# Tuning a minibinder against a Rhodococcus STAS domain

The target is a STAS domain-containing protein from an unclassified Rhodococcus.

Target sequence: MTSHTPSTDQLPISFTIDAPVTGSPTLTVHGDVDLVTAFEFETALRHRLAVSALVLDLGGVEFFSSAGVTAIENALAESPHAIDSVIAPSMRVRRTLGVLELDRLVPITVGE

The starting binder has 92 residues: SEAERVIAEAKRRGKSVPRALNLVALSLAELILASPLEESIGIVRAFSEALKKLAREEKSPRTKQTIERSEGYLVGVGRLLIRKKARRLARQ

Folding the sequences together gives this model.
Amino acid sequence: MTSHTPSTDQLPISFTIDAPVTGSPTLTVHGDVDLVTAFEFETALRHRLAVSALVLDLGGVEFFSSAGVTAIENALAESPHAIDSVIAPSMRVRRTLGVLELDRLVPITVGE
Amino acid sequence: SEAERVIAEAKRRGKSVPRALNLVALSLAELILASPLEESIGIVRAFSEALKKLAREEKSPRTKQTIERSEGYLVGVGRLLIRKKARRLARQ
């Protein structure tokens, strides 16, 4: 995790933001999204979605639970901007997103 | 109740509060999927109340906050599963 912030905070989840020349910034999630990390995940989404649309990159996430889907729905309901797409290369993660029908709210891609 | 029994088992198996909470979420999902749709709201409510009770009894402020936040996401998970189940029935 080359862009992971080295912090004294021992949270099991962290985030990187990458703003391209054109298009929406990409918010990359580092760590797993589960019942206990969902609050930090939602907080990061709300913070970024307050100022712009974003691409959400789950490429480094090994475990993404239904709590993460709840966090995304909560953030979208309260924010003026949208998630343009969710990058989910892991078939396990894509299966969870599909079973919980998140693909009805946001496009899901495999990315590159 | 069934919710209290599930929570007690998850605490034993999880060996930590975070692991126990994630096991509770899995058990809720299994129970909702196995139960009739009309019972699902009551099941979610029972798990919600059991977690609220657990949080009230917790002495550590950090752990208490974790349980309280997790309870909110557990309710959200329940709502997602109920919605999915209802949509499948409507596709008959």
């Amino acid at each position: 995790m080359t862009s992971h912030t080295p912090s004294t905070d021992q949270l099991p989840i962290s985030f990187t933001i990458d703003a391209p020349v054109t298009g929406s910034p990409t918010l990359t999630v580092h760590g797993d999204v589960d019942l206990v990390t969902a609050f930090e995940f939602e907080t990061a989404l709300r913070h970024r979605l307050a100022v712009s649309a974003l691409v959400l990159d789950l490429g480094g996430v090994e475990f993404f639970s239904s709590a993460g889907v709840t966090a995304i729905e909560n953030a979208l309901a309260e924010s003026p901007h949208a998630i343009d797409s969710v990058i989910a290369p892991s078939m396990r993660v894509r299966r969870t997103l599909g079973v919980l029908e998140l693909d009805r709210l946001v496009p899901i891609t495999v990315g590159e | 109740s069934e919710a209290e029994r599930v929570i007690a088992e998850a605490k034993r198996r999880g060996k930590s509060v975070p692991r126990a909470l994630n096991l509770v979420a899995l058990s809720l999902a299994e129970l909702i999927l196995a139960s009739p749709l009309e019972e699902s709201i009551g099941i979610v409510r029972a798990f919600s109340e059991a977690l609220k009770k657990l949080a009230r009894e917790e002495k550590s402020p950090r752990t208490k906050q974790t349980i309280e936040r997790s309870e909110g996401y557990l309710v959200g998970v329940g709502r997602l599963l109920i919605r999915k189940k209802a949509r499948r029935l409507a596709r008959q």

The target's site includes a loop carrying Asp34, Leu35 and Val36, helical stretches from Ala38 to Glu42 and Ser66 to Glu73, and a patch from Val99 to Arg104. The binder faces it with its second and fourth helices.

Every structure and outcome here comes from computer prediction, with no binding measured. Each mutant is built from, and compared with, the best design so far, called the parent.

## Y73M

Is Y73M a good idea or a bad idea for binding?

Result: A good idea, with a large rise in predicted affinity.

On the binder's fourth helix, Tyr73 packs against the target's Ala38, Phe39, Thr70 and Ala71 and hydrogen bonds to Glu42. Methionine gives up Phe39 and Glu42, and binder Val77 loses its backbone hydrogen bond to Thr70. In exchange, the binder's Leu74, Val77 and Leu80 gain packing on the target's Leu35, Ala67 and Ser66, respectively. A slimmer, flexible side chain may let the helix settle closer. This mutant becomes the parent.

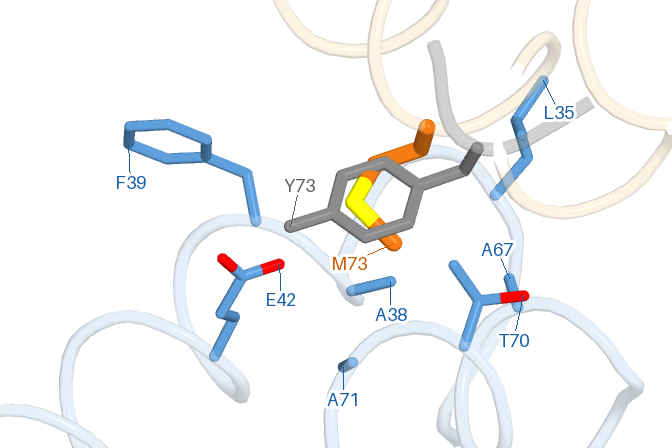
Y73M near target Leu35, Ala38, Phe39, Glu42 and Thr70, with the old side chain gray, the new one orange and target residues blue. These views use one predicted model apiece and draw its polar contacts as dashes; the text goes by what most predictions agree on, which may be fewer bonds.

## A25T

What happens to binding when A25T is introduced?

Result: Predicted binding decreases sharply.

Ala25, on the binder's second helix, rests against the target's Leu35. With threonine, no reliable complex emerges, suggesting little room beyond alanine's methyl group.

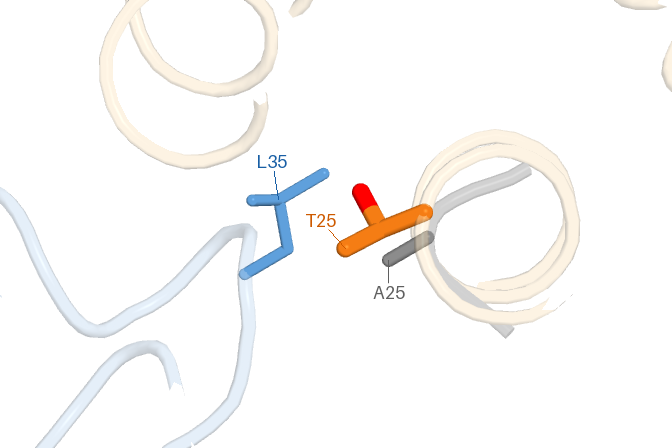
A25T overlaid on the parent's pose beside target Leu35.

## L80Y

Does L80Y give a stronger binder, a weaker binder or no change?

Result: A much weaker binder, as modelled.

The binder's Leu80, on the fourth helix, touches the target's Ser66, Val69 and Leu100. The tyrosine mutant cannot be placed with confidence; its rigid ring probably fits poorly where leucine sits.

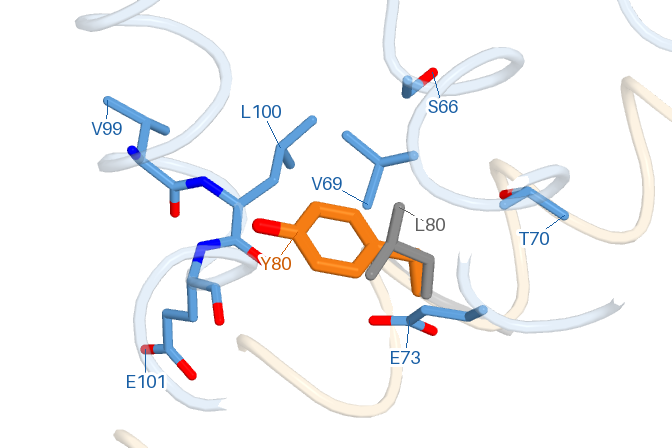
L80Y overlaid on the parent's pose near target Ser66, Val69 and Leu100.

## A25E

Is A25E good or bad for binding?

Result: Bad; computed binding drops steeply.

Glutamate keeps alanine's contact with target Leu35 and adds hydrogen bonds to Ser65 and the backbones of Leu35, Ser66 and Ala67, while binder Leu80 leaves target Leu100. The new bonds may not repay the cost of crowding this spot and stripping water from a charge.

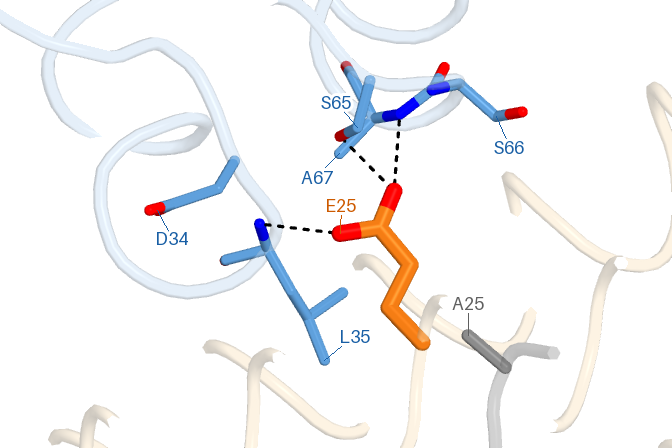
A25E among target Asp34, Leu35, Ser65, Ser66 and Ala67.

## R69I

How does binding respond to R69I?

Result: It is predicted to fall a long way.

Arg69, on the binder's fourth helix, lies against the target's Phe39. Arginine's long chain and flat, charged tip suit an aromatic neighbor. Isoleucine has neither, and leaves the pose uncertain.

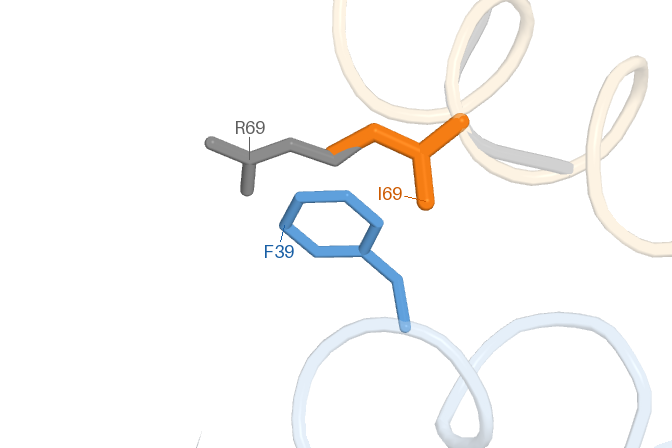
R69I overlaid on the parent's pose beside target Phe39.

## L80F

Stronger, weaker or unchanged: where does L80F belong?

Result: Far weaker, by prediction.

Replacing the leucine that meets target Ser66, Val69 and Leu100 again yields no trustworthy pose. Phenylalanine lacks tyrosine's hydroxyl, so shape is a likelier problem than polarity.

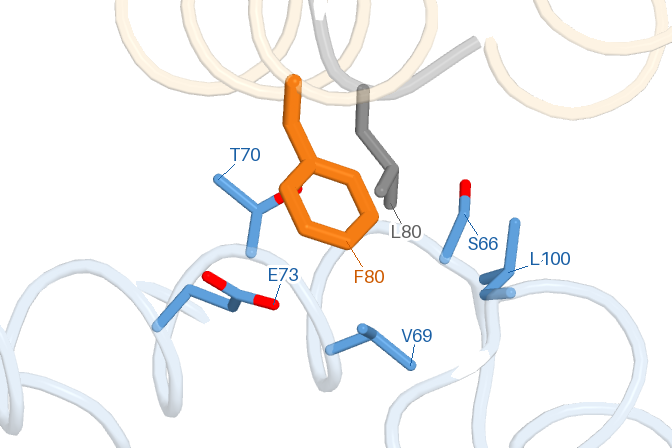
L80F near target Ser66, Val69, Thr70, Glu73 and Leu100.

## L74F

Is L74F a good move for binding?

Result: No, expected affinity plunges.

The binder's Leu74 packs on target Leu35 from the fourth helix. Phenylalanine is also hydrophobic, but its complex is unreliable, perhaps because the ring crowds a spot shared with binder Ala25.

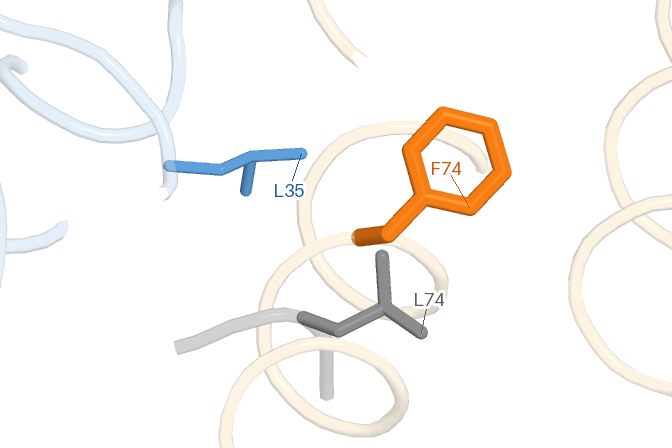
L74F beside target Leu35.

## L80M

What does L80M do to binding?

Result: Modelled binding decreases greatly.

Methionine keeps target Val69, trades Ser66 and Leu100 for Glu73, and the binder shifts. Binder Lys84 and Arg88 form new salt bridges, but Arg87 loses its bridge to target Glu101, and packing on target Ala71 and Val99 disappears. Leucine's compact branch seems to help hold the helix in register.

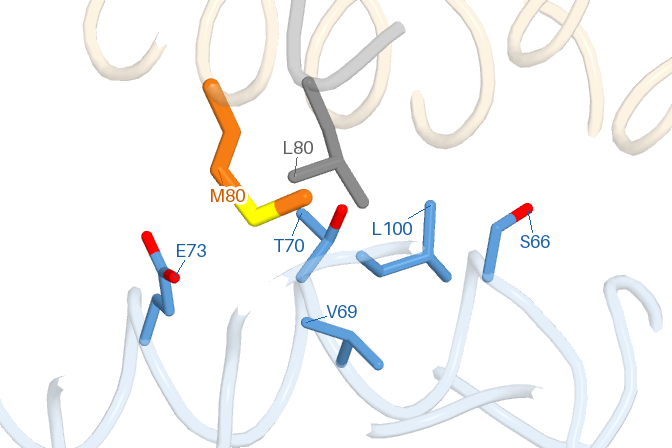
L80M near target Ser66, Val69, Thr70, Glu73 and Leu100.

## N22L

Is the N22L mutant stronger, weaker or the same?

Result: It is computed to be much weaker.

From the binder's second helix, Asn22 hydrogen bonds to the target's Asp34 and the backbone of Leu35. Leucine is similar in size, but its side chain can make neither bond, which may explain why no dependable pose appears.

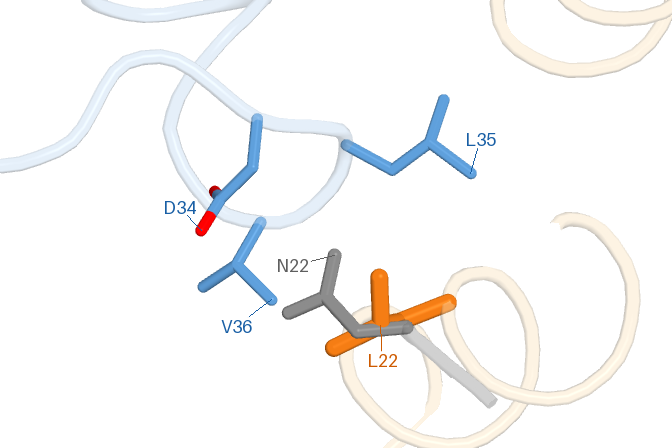
N22L beside target Asp34, Leu35 and Val36.

## R83N

R83N: good idea or bad idea?

Result: Bad idea, with a steep drop in predicted binding.

Arg83, on the binder's fourth helix, forms a salt bridge with the target's Glu73. Short, neutral asparagine cannot replace it, a plausible reason the binder's placement becomes uncertain.

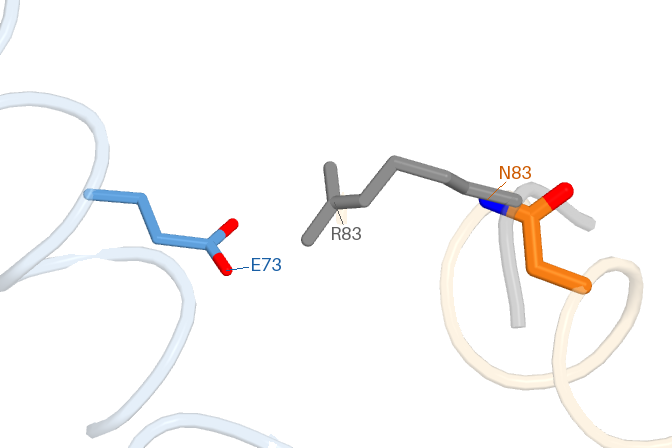
R83N beside target Glu73.

## R62Y

What happens to binding with R62Y?

Result: Predicted binding decreases heavily.

Arg62, early in the binder's fourth helix, only grazes the target's Gln10, and tyrosine finds no lasting partner. Farther along, binder Leu80 loses target Ser66. These small changes do not explain so large a decline.

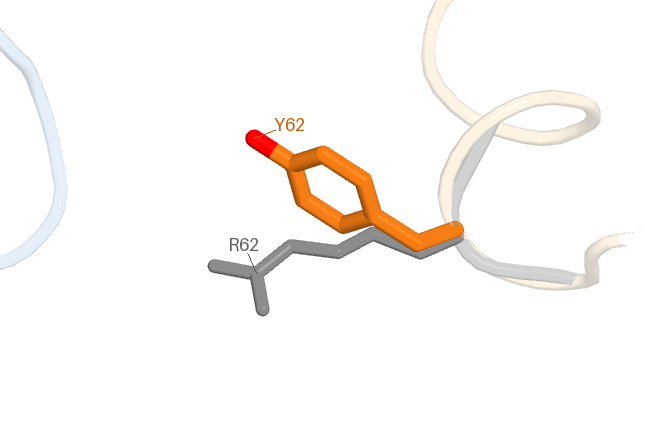
R62Y, with the parent overlaid on the mutant's pose and no target residue close enough to draw.

## R69L

Which bin fits R69L: stronger, weaker or no change?

Result: Far weaker, in the prediction.

Like isoleucine, leucine gives no credible complex when it replaces the arginine on target Phe39. It suits helices well, so the loss of arginine's reach or charge is the likelier cause.

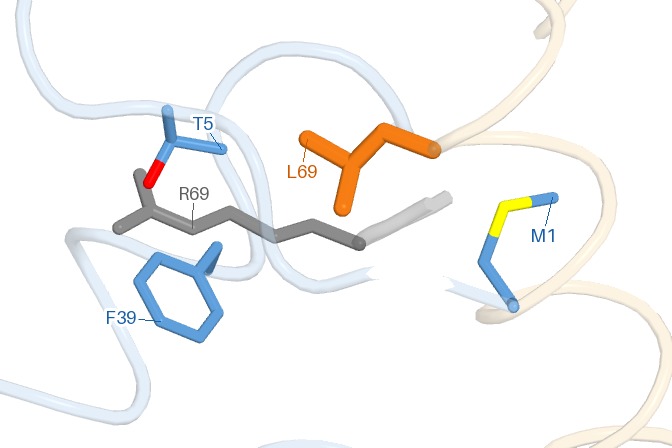
R69L with target Met1, Thr5 and Phe39.

## R87N

Is R87N good or bad for affinity?

Result: Bad; modelled affinity falls sharply.

Late in the binder's fourth helix, Arg87 pairs with the target's Glu101, despite the like charge of target Arg104 nearby. Asparagine keeps no stable contact. Binder Met73 gains target Phe39, while binder Leu80 loses Ser66. The salt bridge appears to outweigh any repulsion.

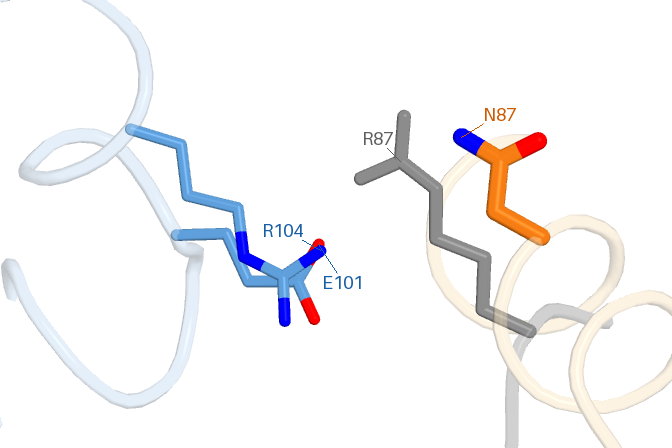
R87N near target Glu101 and Arg104.

## N22Y

How does binding change with N22Y?

Result: It is expected to decrease greatly.

Tyrosine leaves the pose unresolved, as leucine does. Its hydroxyl can hydrogen bond, but probably sits too far out to copy asparagine's bonds to target Asp34 and Leu35.

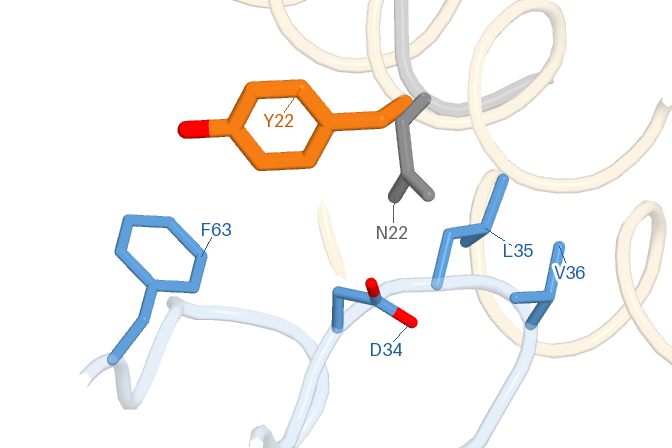
N22Y overlaid on the parent's pose near target Asp34, Leu35, Val36 and Phe63.

## P18G

Does P18G make the binder stronger, weaker or no different?

Result: Much weaker, as computed.

Pro18, on the binder's second helix, packs against the target's Val36. Glycine offers no side chain for that contact and tends to loosen helices. Either could explain the lack of a convincing pose.

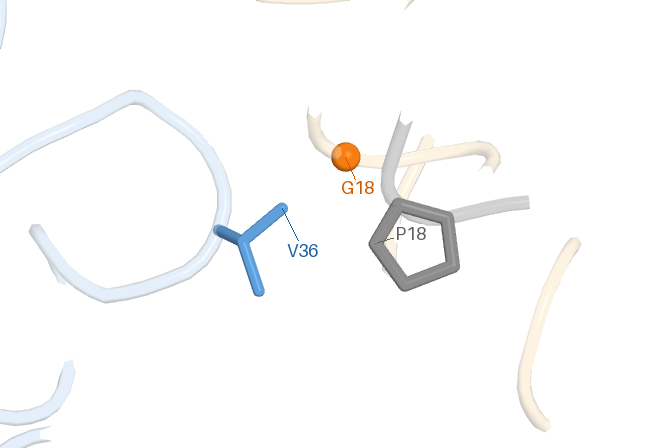
P18G beside target Val36.

## K84L

Is K84L a good idea for binding?

Result: Yes, predicted affinity rises.

On the binder's fourth helix, Lys84 touches the target's Val99 without forming a salt bridge. Leucine packs on target Leu100 and Glu101 instead, as binder Leu80 lets go of Leu100. Binder Arg88 gains a salt bridge to Glu101 and a hydrogen bond to Val99's backbone. A nonpolar side chain seems to suit this patch, leaving the charge pairing to its neighbors. This mutant, still carrying Y73M, becomes the parent.

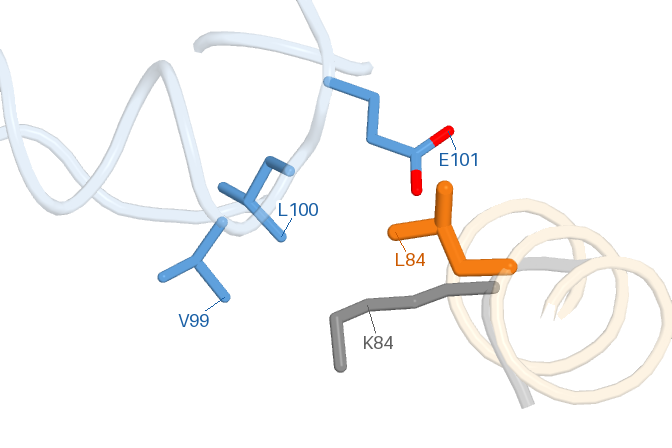
K84L beside target Val99, Leu100 and Glu101.

## P18Y

What happens to binding when P18Y is added?

Result: Predicted binding stays about where it is.

Tyrosine preserves proline's contact with target Val36 and adds packing and a hydrogen bond to Asp34, without clear benefit. Given the glycine mutant, covering Val36 may be what counts. The parent keeps proline.

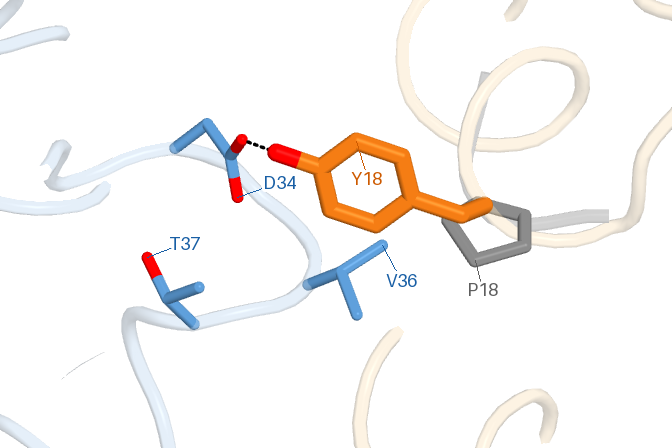
P18Y near target Asp34, Val36 and Thr37.

## A86K

Stronger, weaker or no change: how does A86K sort?

Result: Essentially no change in computed binding.

At position 86 on the binder's fourth helix, neither alanine nor lysine makes sustained contact with the target, so the new charge apparently has nothing to pair with. The parent stands.

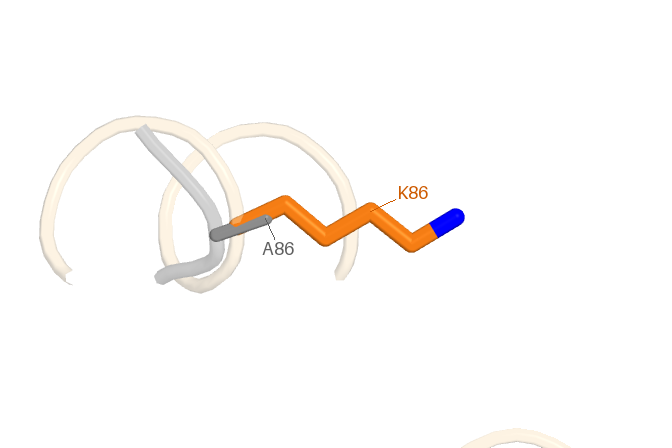
A86K, with no target residue close enough to draw.

## What this target wants

The best design carries Y73M and K84L. Its interface is modelled with confidence, and it is predicted to bind far better than the starting design.

Final sequence: SEAERVIAEAKRRGKSVPRALNLVALSLAELILASPLEESIGIVRAFSEALKKLAREEKSPRTKQTIERSEGMLVGVGRLLIRLKARRLARQ

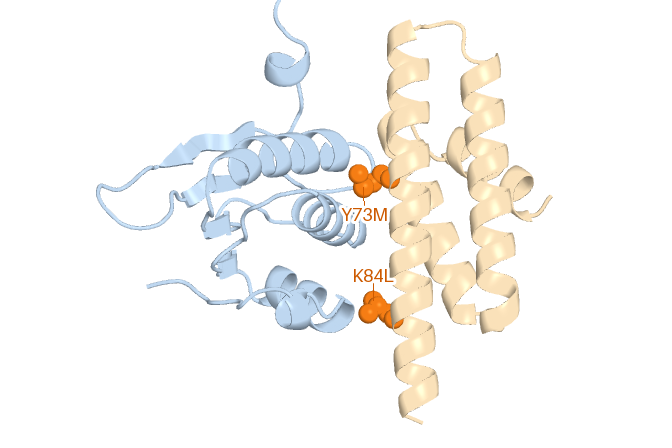
The final complex, with the target pale blue, the binder pale orange and the mutated side chains as orange spheres.

The predictions favor a snug nonpolar cluster around the target's Leu35, with a small Ala25, an aliphatic Leu74 and a flexible Met73 on the binder. Along the same helix as Met73, binder Val77 and Leu80 cover the target's Ser66, Ala67 and Val69, and Leu84 meets Leu100. Position 80 prefers leucine to methionine or either aromatic tried.

Around this core, they favor the binder's short, polar Asn22 at target Asp34 and the Leu35 backbone, and proline or tyrosine at binder position 18 over target Val36. Long, positive side chains complete the interface: binder Arg69 on target Phe39, Arg83 at Glu73, and Arg87 and Arg88 at Glu101.

The changes to avoid, on these predictions, are extra bulk at binder positions 25, 74 and 80, glycine at 18, and replacing Asn22 or the arginines at 69, 83 and 87. Binder Arg62 also seems worth keeping, though its contacts do not show why. Extra hydrogen bonds alone do not ensure better predicted binding.